Biochemist: What surface does the binder cover on this PadR-family transcription regulator domain from unclassified Thermoplasmatales?

The target sequence is MRNMEPGERKLNRGIIFFIILIMAKDGPIYGSQVANKIYEKTDGTWKPSPGSIYPALKHLEHRGFIQKYDEDGKVMYSLTKKGSVFTSKITERHSERMHMFRMMGRLWTEMMSPDEMTKFIISSTKNVTSYLNENLEKIKASMETPKEYEVFLMSCEIELEKALKLVRNERKELVEI

The starting minibinder, 63 residues long, is MDEDVDDLSDEDFLRYIDTVEDSLEIAANFLSFFGGGDLSPKEQFRRAMRLALPLFDLFERER

The two are predicted to dock like this:
Amino acid sequence: MRNMEPGERKLNRGIIFFIILIMAKDGPIYGSQVANKIYEKTDGTWKPSPGSIYPALKHLEHRGFIQKYDEDGKVMYSLTKKGSVFTSKITERHSERMHMFRMMGRLWTEMMSPDEMTKFIISSTKNVTSYLNENLEKIKASMETPKEYEVFLMSCEIELEKALKLVRNERKELVEI
Amino acid sequence: MDEDVDDLSDEDFLRYIDTVEDSLEIAANFLSFFGGGDLSPKEQFRRAMRLALPLFDLFERER
């Protein structure tokens, strides 16, 4: 097992904290259940050890966000009232993701060759269709009102029409060649 | 070892967790829309983690 950079360790530890709080929101949890959830979410690429999981549980208990108890000889953890308030703030938080997408786009394009960029754009275009097809029902269910879902669909349509117009205009100019 | 995390106020801890979630979500979404679709799930995860780390570091400075 290689040593991680301090920033990577801090990021990984934060992932464990986040998963514990989200799982505890749905009901009592235990340590190996957390490791298994992360293993599932990473498609089998990462399963944190007990040496990572139990200090995270202890830390969240120290903050008063979870509390432990025994159930059938197993140590369980449940979300406290303080932890419930804290976790709700996480799930309701809005972030300025557009700033991050712009920065990511810049970094990514600086690392790509022209051939990679071409393949990336084509693949990304296909992925939008697949992502919508696979997730529209889940997105609809997450909306508080049908009007919110309609606004989402309208926004998607507008952006897709912009992209289509750009591609079509470029193709028209190639007609002369 | 991660004493900076252990000493955070609950408010700063919230920002830390939000930053972790944002970094992962943005990196994963970016790779989903802009990354190679031919990659195995393992390779996609590894690339997402490599991309999330610079984002996380950047967000931590702006916090």

Structural biologist: A mostly helical one. Target L11, I15, F17, F18, F86 and I90 offer hydrophobic surface, bordered by basic K10, R13, R63, K82 and R97. The binder lays its second helix across it, flanked by the first and third. Every complex here is a model, and every binding outcome a prediction rather than a measurement.

Biochemist: Give me a call on the binder edits D6S+D10S: keep, cut, or indifferent?

Structural biologist: Cut; predicted binding worsens, and the binder has no reliable placement. In the parent sequence, our best so far, D6 pairs with target R13, and D10 with target R63 and K82. Serine cannot form those salt bridges, a plausible cost.

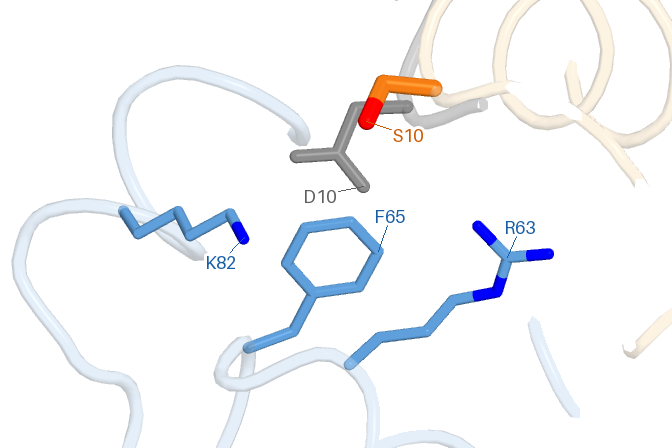
D10S beside target R63, F65 and K82, with the old side chain gray, the new one orange and target residues blue. Here and below, any dashes link polar atoms that lie close in one sampled model; a bond that most other predictions lack is treated as absent in the text.

Biochemist: Is D18L+V20T+N29F+F30R a poorer binder than the parent sequence?

Structural biologist: No, it is predicted to be equivalent. L18 reaches target I90 and R93, and F29 meets target G105 and W108, but R30 gives up phenylalanine's hydrophobic contacts. T20, shaped like valine, keeps the same neighbours. Gains and losses may cancel.

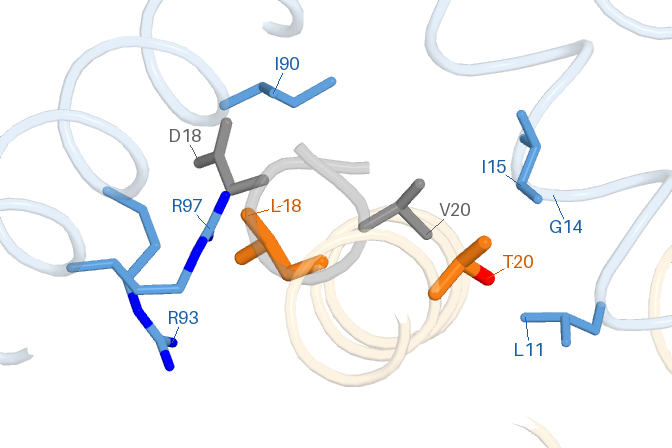
V20T and D18L with target L11, G14, I15, I90, R93 and R97.

Biochemist: Does N29W+G36M improve binding, or is it a liability?

Structural biologist: Neither; it's computed as neutral. W29 covers target F101, M104 and G105, where asparagine hardly reached, while M36 finds no lasting partner. Extra contact here brings no evident reward.

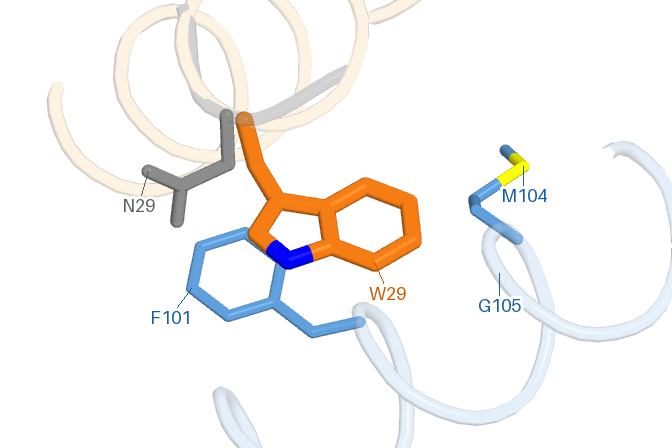
N29W near target F101, M104 and G105, with the old binder laid onto the new pose.

Biochemist: Keep or cut D10E+Y16F+F30S+L53M?

Structural biologist: Cut; modelled binding worsens, with the pose uncertain. Y16F removes the hydroxyl that hydrogen-bonds to the target backbone at K10 and G14, and F30S removes a ring lying against target F101, M104 and W108. E10 retains its charge and M53 stays hydrophobic, but no edit can be singled out.

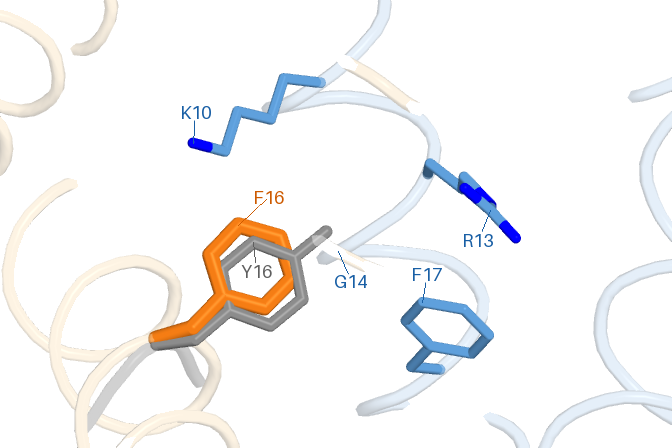
Y16F with target K10, R13, G14 and F17.

Biochemist: Does D10V+Y16H bind more poorly than the parent sequence?

Structural biologist: Yes, far more poorly by prediction, and no convincing pose emerges. Valine cannot pair with target R63 or K82, and histidine is probably too short to reproduce tyrosine's backbone hydrogen bonds.

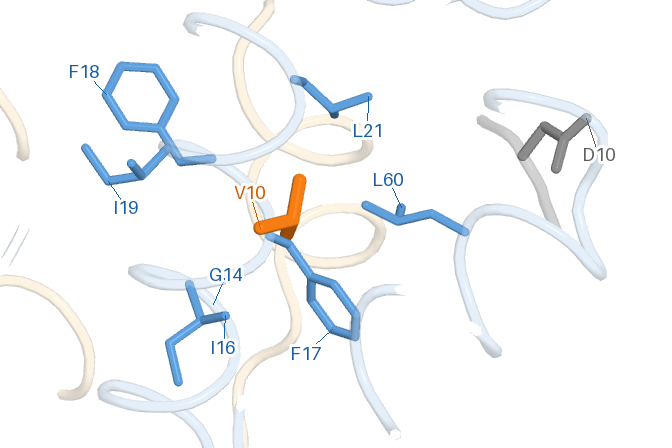
D10V, with the variant laid onto the earlier pose and target residues including G14, F17, F18 and L60 drawn.

Biochemist: Is F13I+K42D an improvement or a liability?

Structural biologist: A large predicted liability, without a trustworthy pose. Binder F13 sits in a pocket of target F17, H59, L60, R63, F65 and F86, which a smaller, branched isoleucine probably underfills. K42D also reverses a charge beside target T45, near acidic D43, so either could contribute.

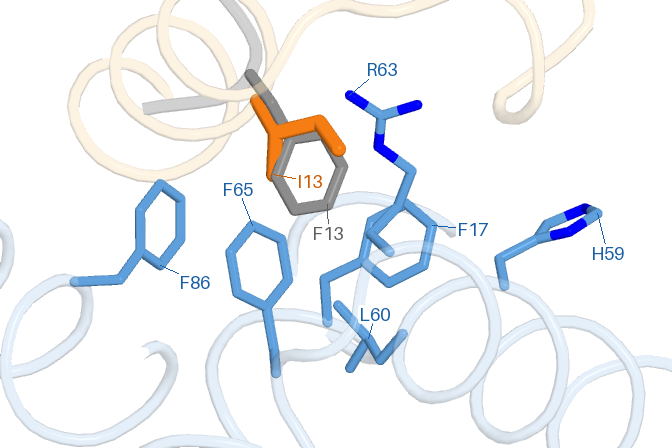
F13I among target F17, H59, L60, R63, F65 and F86.

Biochemist: What's your call on V5T+L51I?

Structural biologist: Indifferent; predicted binding is flat. In the first helix, T5 trades valine's contact with target K10 and F17 for a hydrogen bond to target R13, keeping its backbone bond to target R63. Position 51 is peripheral with either side chain.

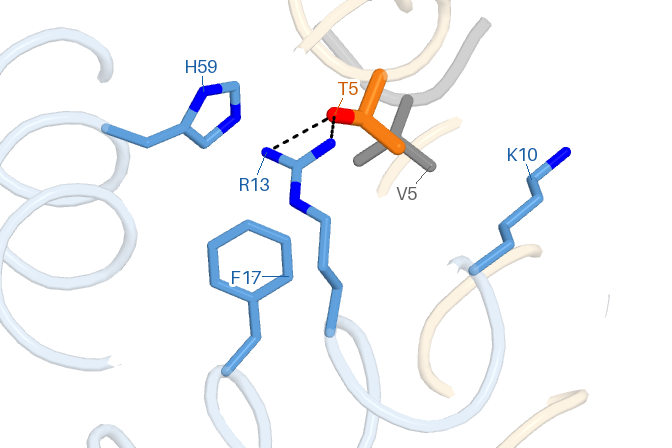
V5T with target K10, R13, F17 and H59.

Biochemist: Is D4K+F13W+L14Q+V20N a poorer binder?

Structural biologist: Yes, much poorer in the models, which cannot place it reliably. Tryptophan may crowd the F13 pocket. Q14 and N20 put polar amides where leucine met target F86 and I90, and valine met target L11 and I15. Binder D4 has no regular partner to lose.

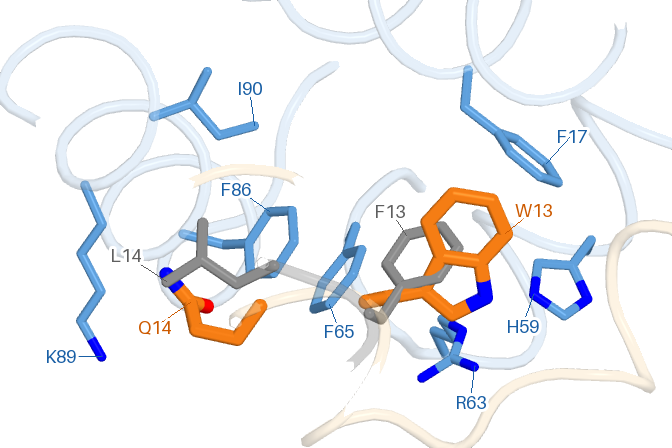
F13W and L14Q near target F17, F65, F86 and I90, with the variant laid onto the earlier pose.

Biochemist: Does D4P+V5M+L14I+A52M help or hurt?

Structural biologist: It's a predicted liability, and the placement is doubtful. Proline could disturb the first helix, the methionines add bulk near target K10 and L11, and isoleucine reshapes the contact with target F86. The contacts don't tell us which matters.

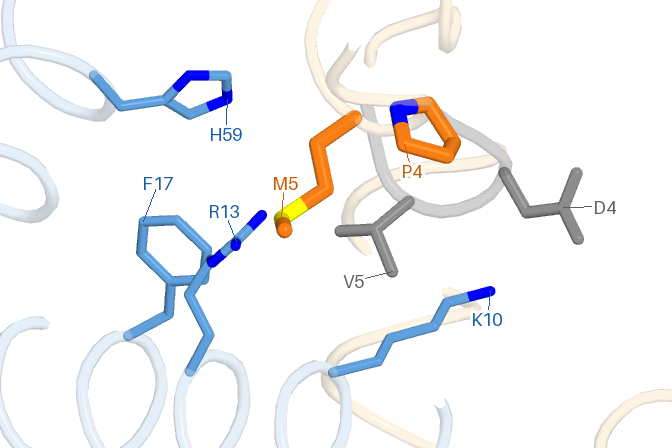
V5M and D4P with target K10, R13, F17 and H59.

Biochemist: D6A+F30M: keep, cut, or indifferent?

Structural biologist: Indifferent; computed binding is level. A6 loses the salt bridge to target R13, but binder D4 takes it over. M30 retains only target W108 from phenylalanine's partners. So D6 looks replaceable, which shifts suspicion for D6S+D10S toward position 10.

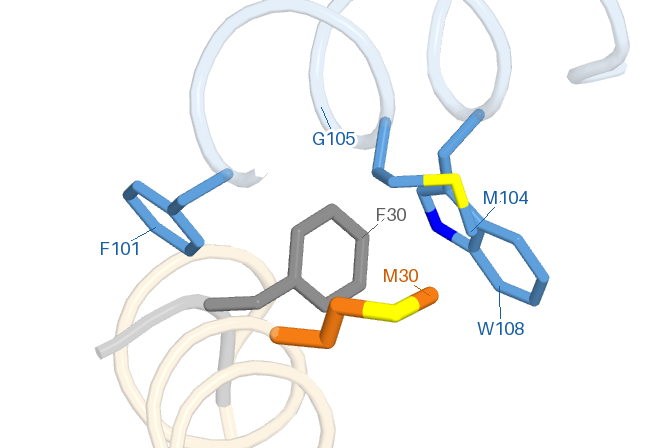
F30M with target F101, M104, G105 and W108.

Biochemist: Is D10E+D18L+E21L+D57N poorer than the parent sequence?

Structural biologist: No, it is a better predicted binder and becomes the parent sequence. The pose shifts. E10 keeps the salt bridge to target K82, loses that to R63, and touches target F65 and F86. L18 spreads over target I90, R93, H94 and R97, while L21 adds target H94 to its F18 contact. N57 hydrogen-bonds to the backbone of target P6. Replacing acids with leucines plausibly suits this hydrophobic patch, though D18L also appeared in a neutral candidate, and the credit stays shared.

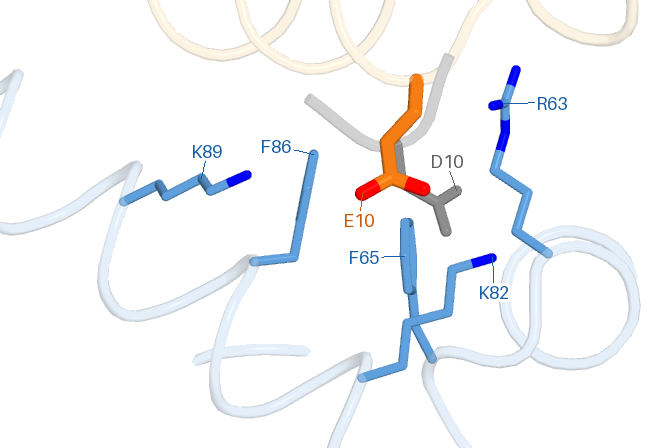
D10E with target R63, F65, K82, F86 and K89.

Biochemist: Does L8Y+E25S improve binding, or is it a liability?

Structural biologist: It improves predicted binding, and both edits join the parent sequence. Loop residue Y8 keeps the backbone bond to target R63 and now lies against target K10, hydrogen-bonding to it. Glutamate 25 had already lost its salt bridge to target R97; the shorter serine hydrogen-bonds to target H94 while still touching M98. Either new bond may help.

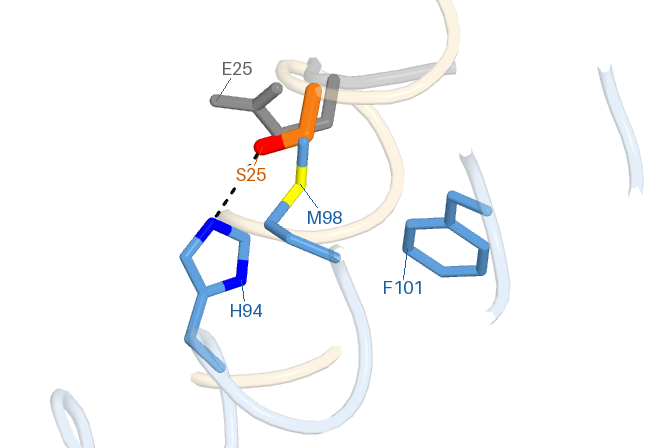
E25S with target H94, M98 and F101.

Biochemist: Your call on E10M+F13Y?

Structural biologist: Cut; predicted binding worsens sharply, and the pose becomes unreliable. Methionine cannot form the salt bridge to target K82, and tyrosine brings a hydroxyl into the largely hydrophobic pocket around target F17, L60 and F65.

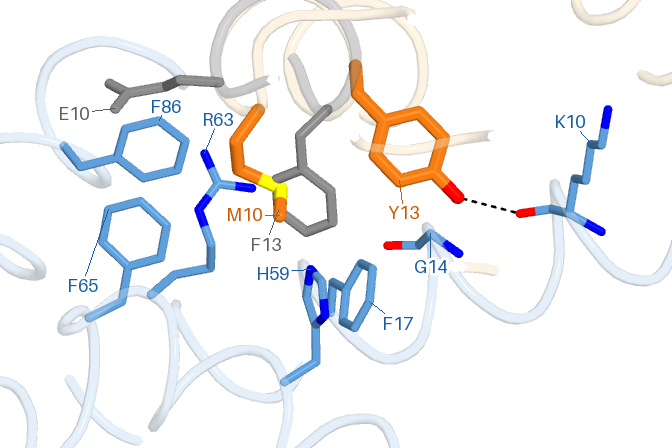
F13Y and E10M with target residues including F17, R63, F65 and F86.

Biochemist: Is F13Y+Y16L+L21I+P41Y a poorer binder?

Structural biologist: Yes, far poorer by prediction. Y13 occupies the pocket but loses target H59, and binder V5 loses its backbone bond to target R63. L16 keeps tyrosine's neighbours without its hydrogen bonds. I21 and Y41 keep their predecessors' partners, so I suspect positions 13 and 16.

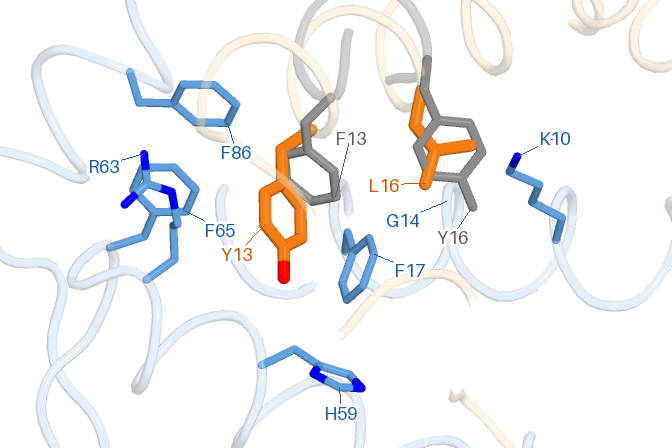
F13Y and Y16L with target residues including K10, G14, F17 and H59.

Biochemist: Is Y16W+L21F an improvement or a liability?

Structural biologist: A liability in the models. W16 hydrogen-bonds to the backbone of target K10 but no longer to G14. F21 stays against target F18 and swaps H94 for I90, while binder E10 loses target F65 and F86. The larger rings may unsettle the helix's fit.

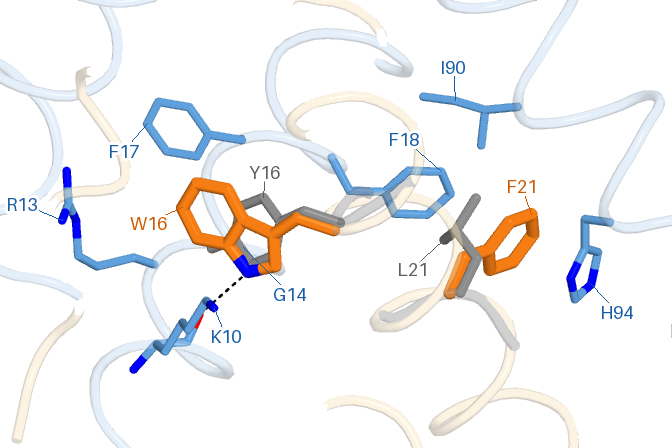
Y16W and L21F near target K10, G14, F18, I90 and H94, with the old binder laid onto the new pose.

Biochemist: Keep or cut L14F+I26E+F34A+R46N?

Structural biologist: Cut; expected binding worsens. A34 abandons phenylalanine's contacts with target W108, M112 and F120, and E26 puts a charge against target F101. F14 keeps leucine's partners, though binder L18 loses target I90. Position 46 stays marginal. Lost hydrophobic contact and crowding are both plausible.

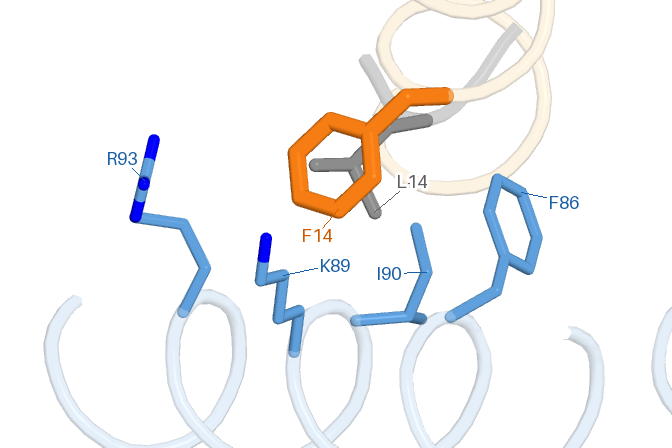
L14F with target F86, K89, I90 and R93.

Biochemist: Does I17W+N29I bind more poorly than the parent sequence?

Structural biologist: Yes, it is a poorer predicted binder. W17 keeps isoleucine's partners, adds target L21 and F86, and hydrogen-bonds to the backbone of target G14. I29 newly reaches target M98 and F101. But binder V20 loses target I15, and binder E10 loses target F65 and F86, suggesting that the added bulk displaces its neighbours.

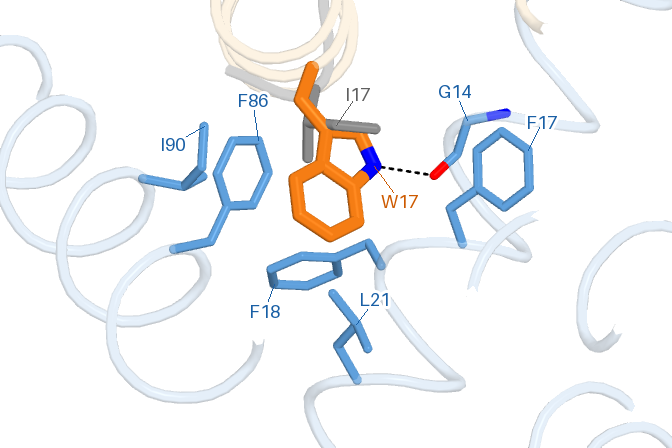
I17W with target G14, F17, F18, L21, F86 and I90.

Biochemist: Does T19N+P41K help or hurt?

Structural biologist: It improves predicted binding, giving a new parent sequence. Position 19 has no persistent partner before or after, and K41, in the third helix, touches target D43 as proline did. Lysine might complement that acid, but no salt bridge appears, and the contacts don't really explain the gain.

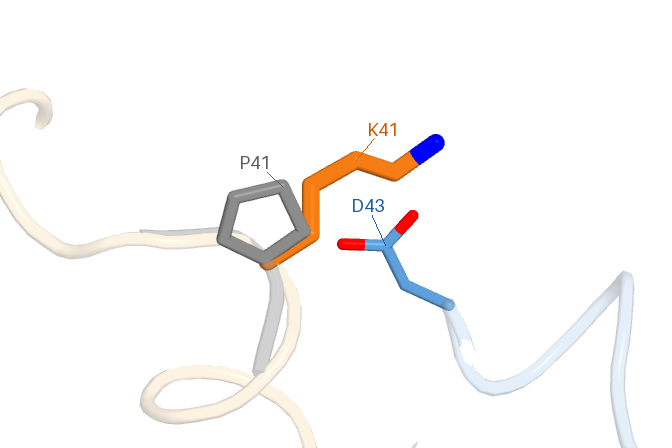
P41K beside target D43, with the old binder laid onto the new pose.

Biochemist: Give me a call on V20T+D22T.

Structural biologist: Indifferent; modelled binding is flat, so the parent sequence stays. T20 again preserves valine's contacts with target L11, G14 and I15. T22 gives up a hydrogen bond to target H94 and a salt bridge to R97, but hydrogen-bonds to that arginine instead, which may compensate.

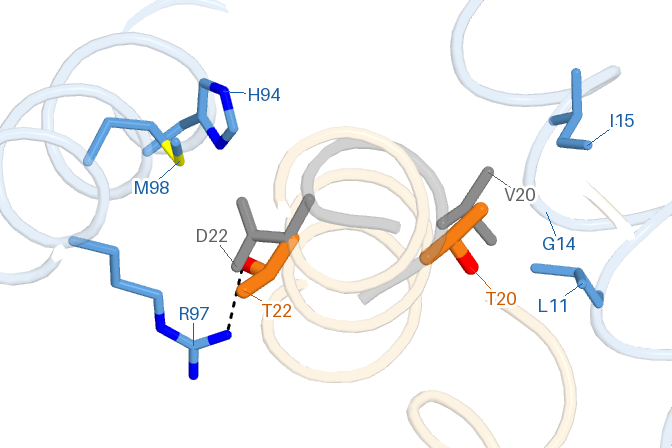
V20T and D22T with target L11, G14, I15, H94, R97 and M98.

Biochemist: Which design comes out best overall?

Structural biologist: The one carrying L8Y+D10E+D18L+T19N+E21L+E25S+P41K+D57N. It is predicted to bind far better than the start, with a confidently modelled interface.

Its sequence is MDEDVDDYSEEDFLRYILNVLDSLSIAANFLSFFGGGDLSKKEQFRRAMRLALPLFNLFERER

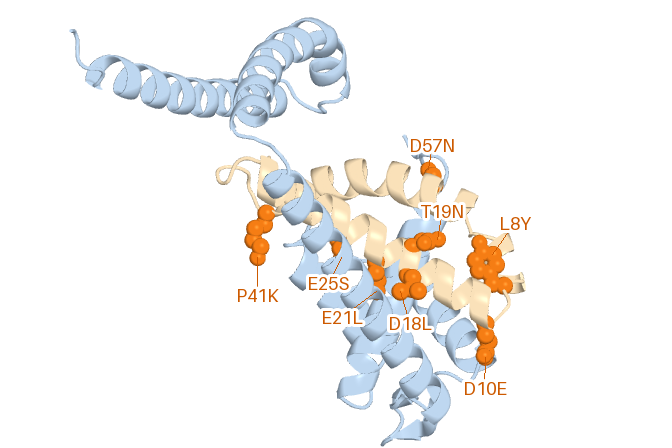
The whole final complex, with the target pale blue, the binder pale orange and side chains that differ from the start as orange spheres.

Biochemist: So what does this target want from a binder?

Structural biologist: The predictions favor a second helix anchored by phenylalanine at 13, in the pocket around target F17, L60, F65 and F86, and tyrosine at 16, bonding to the target backbone at K10 and G14. They favor an acid at 10 facing target K82, medium aliphatic side chains at 14, 17, 18 and 21, and valine or threonine at 20.

At the edges, they favor binder Y8 against target K10, S25 by target H94, N57 by target P6 and K41 near target D43. Binder F45, M49, L53 and F56 supply further hydrophobic contact from the third helix, though they are little tested. Binder positions 6 and 22 seem able to lose their charge, and extra contact at 29 shows no benefit.

Avoid replacing F13 or Y16, removing the acid at 10, or putting large rings at 14, 17 or 21: every candidate that does so has poorer predicted binding. Since edits always came in groups, these preferences are inferences, but they suggest that a close fit matters more than a larger side chain.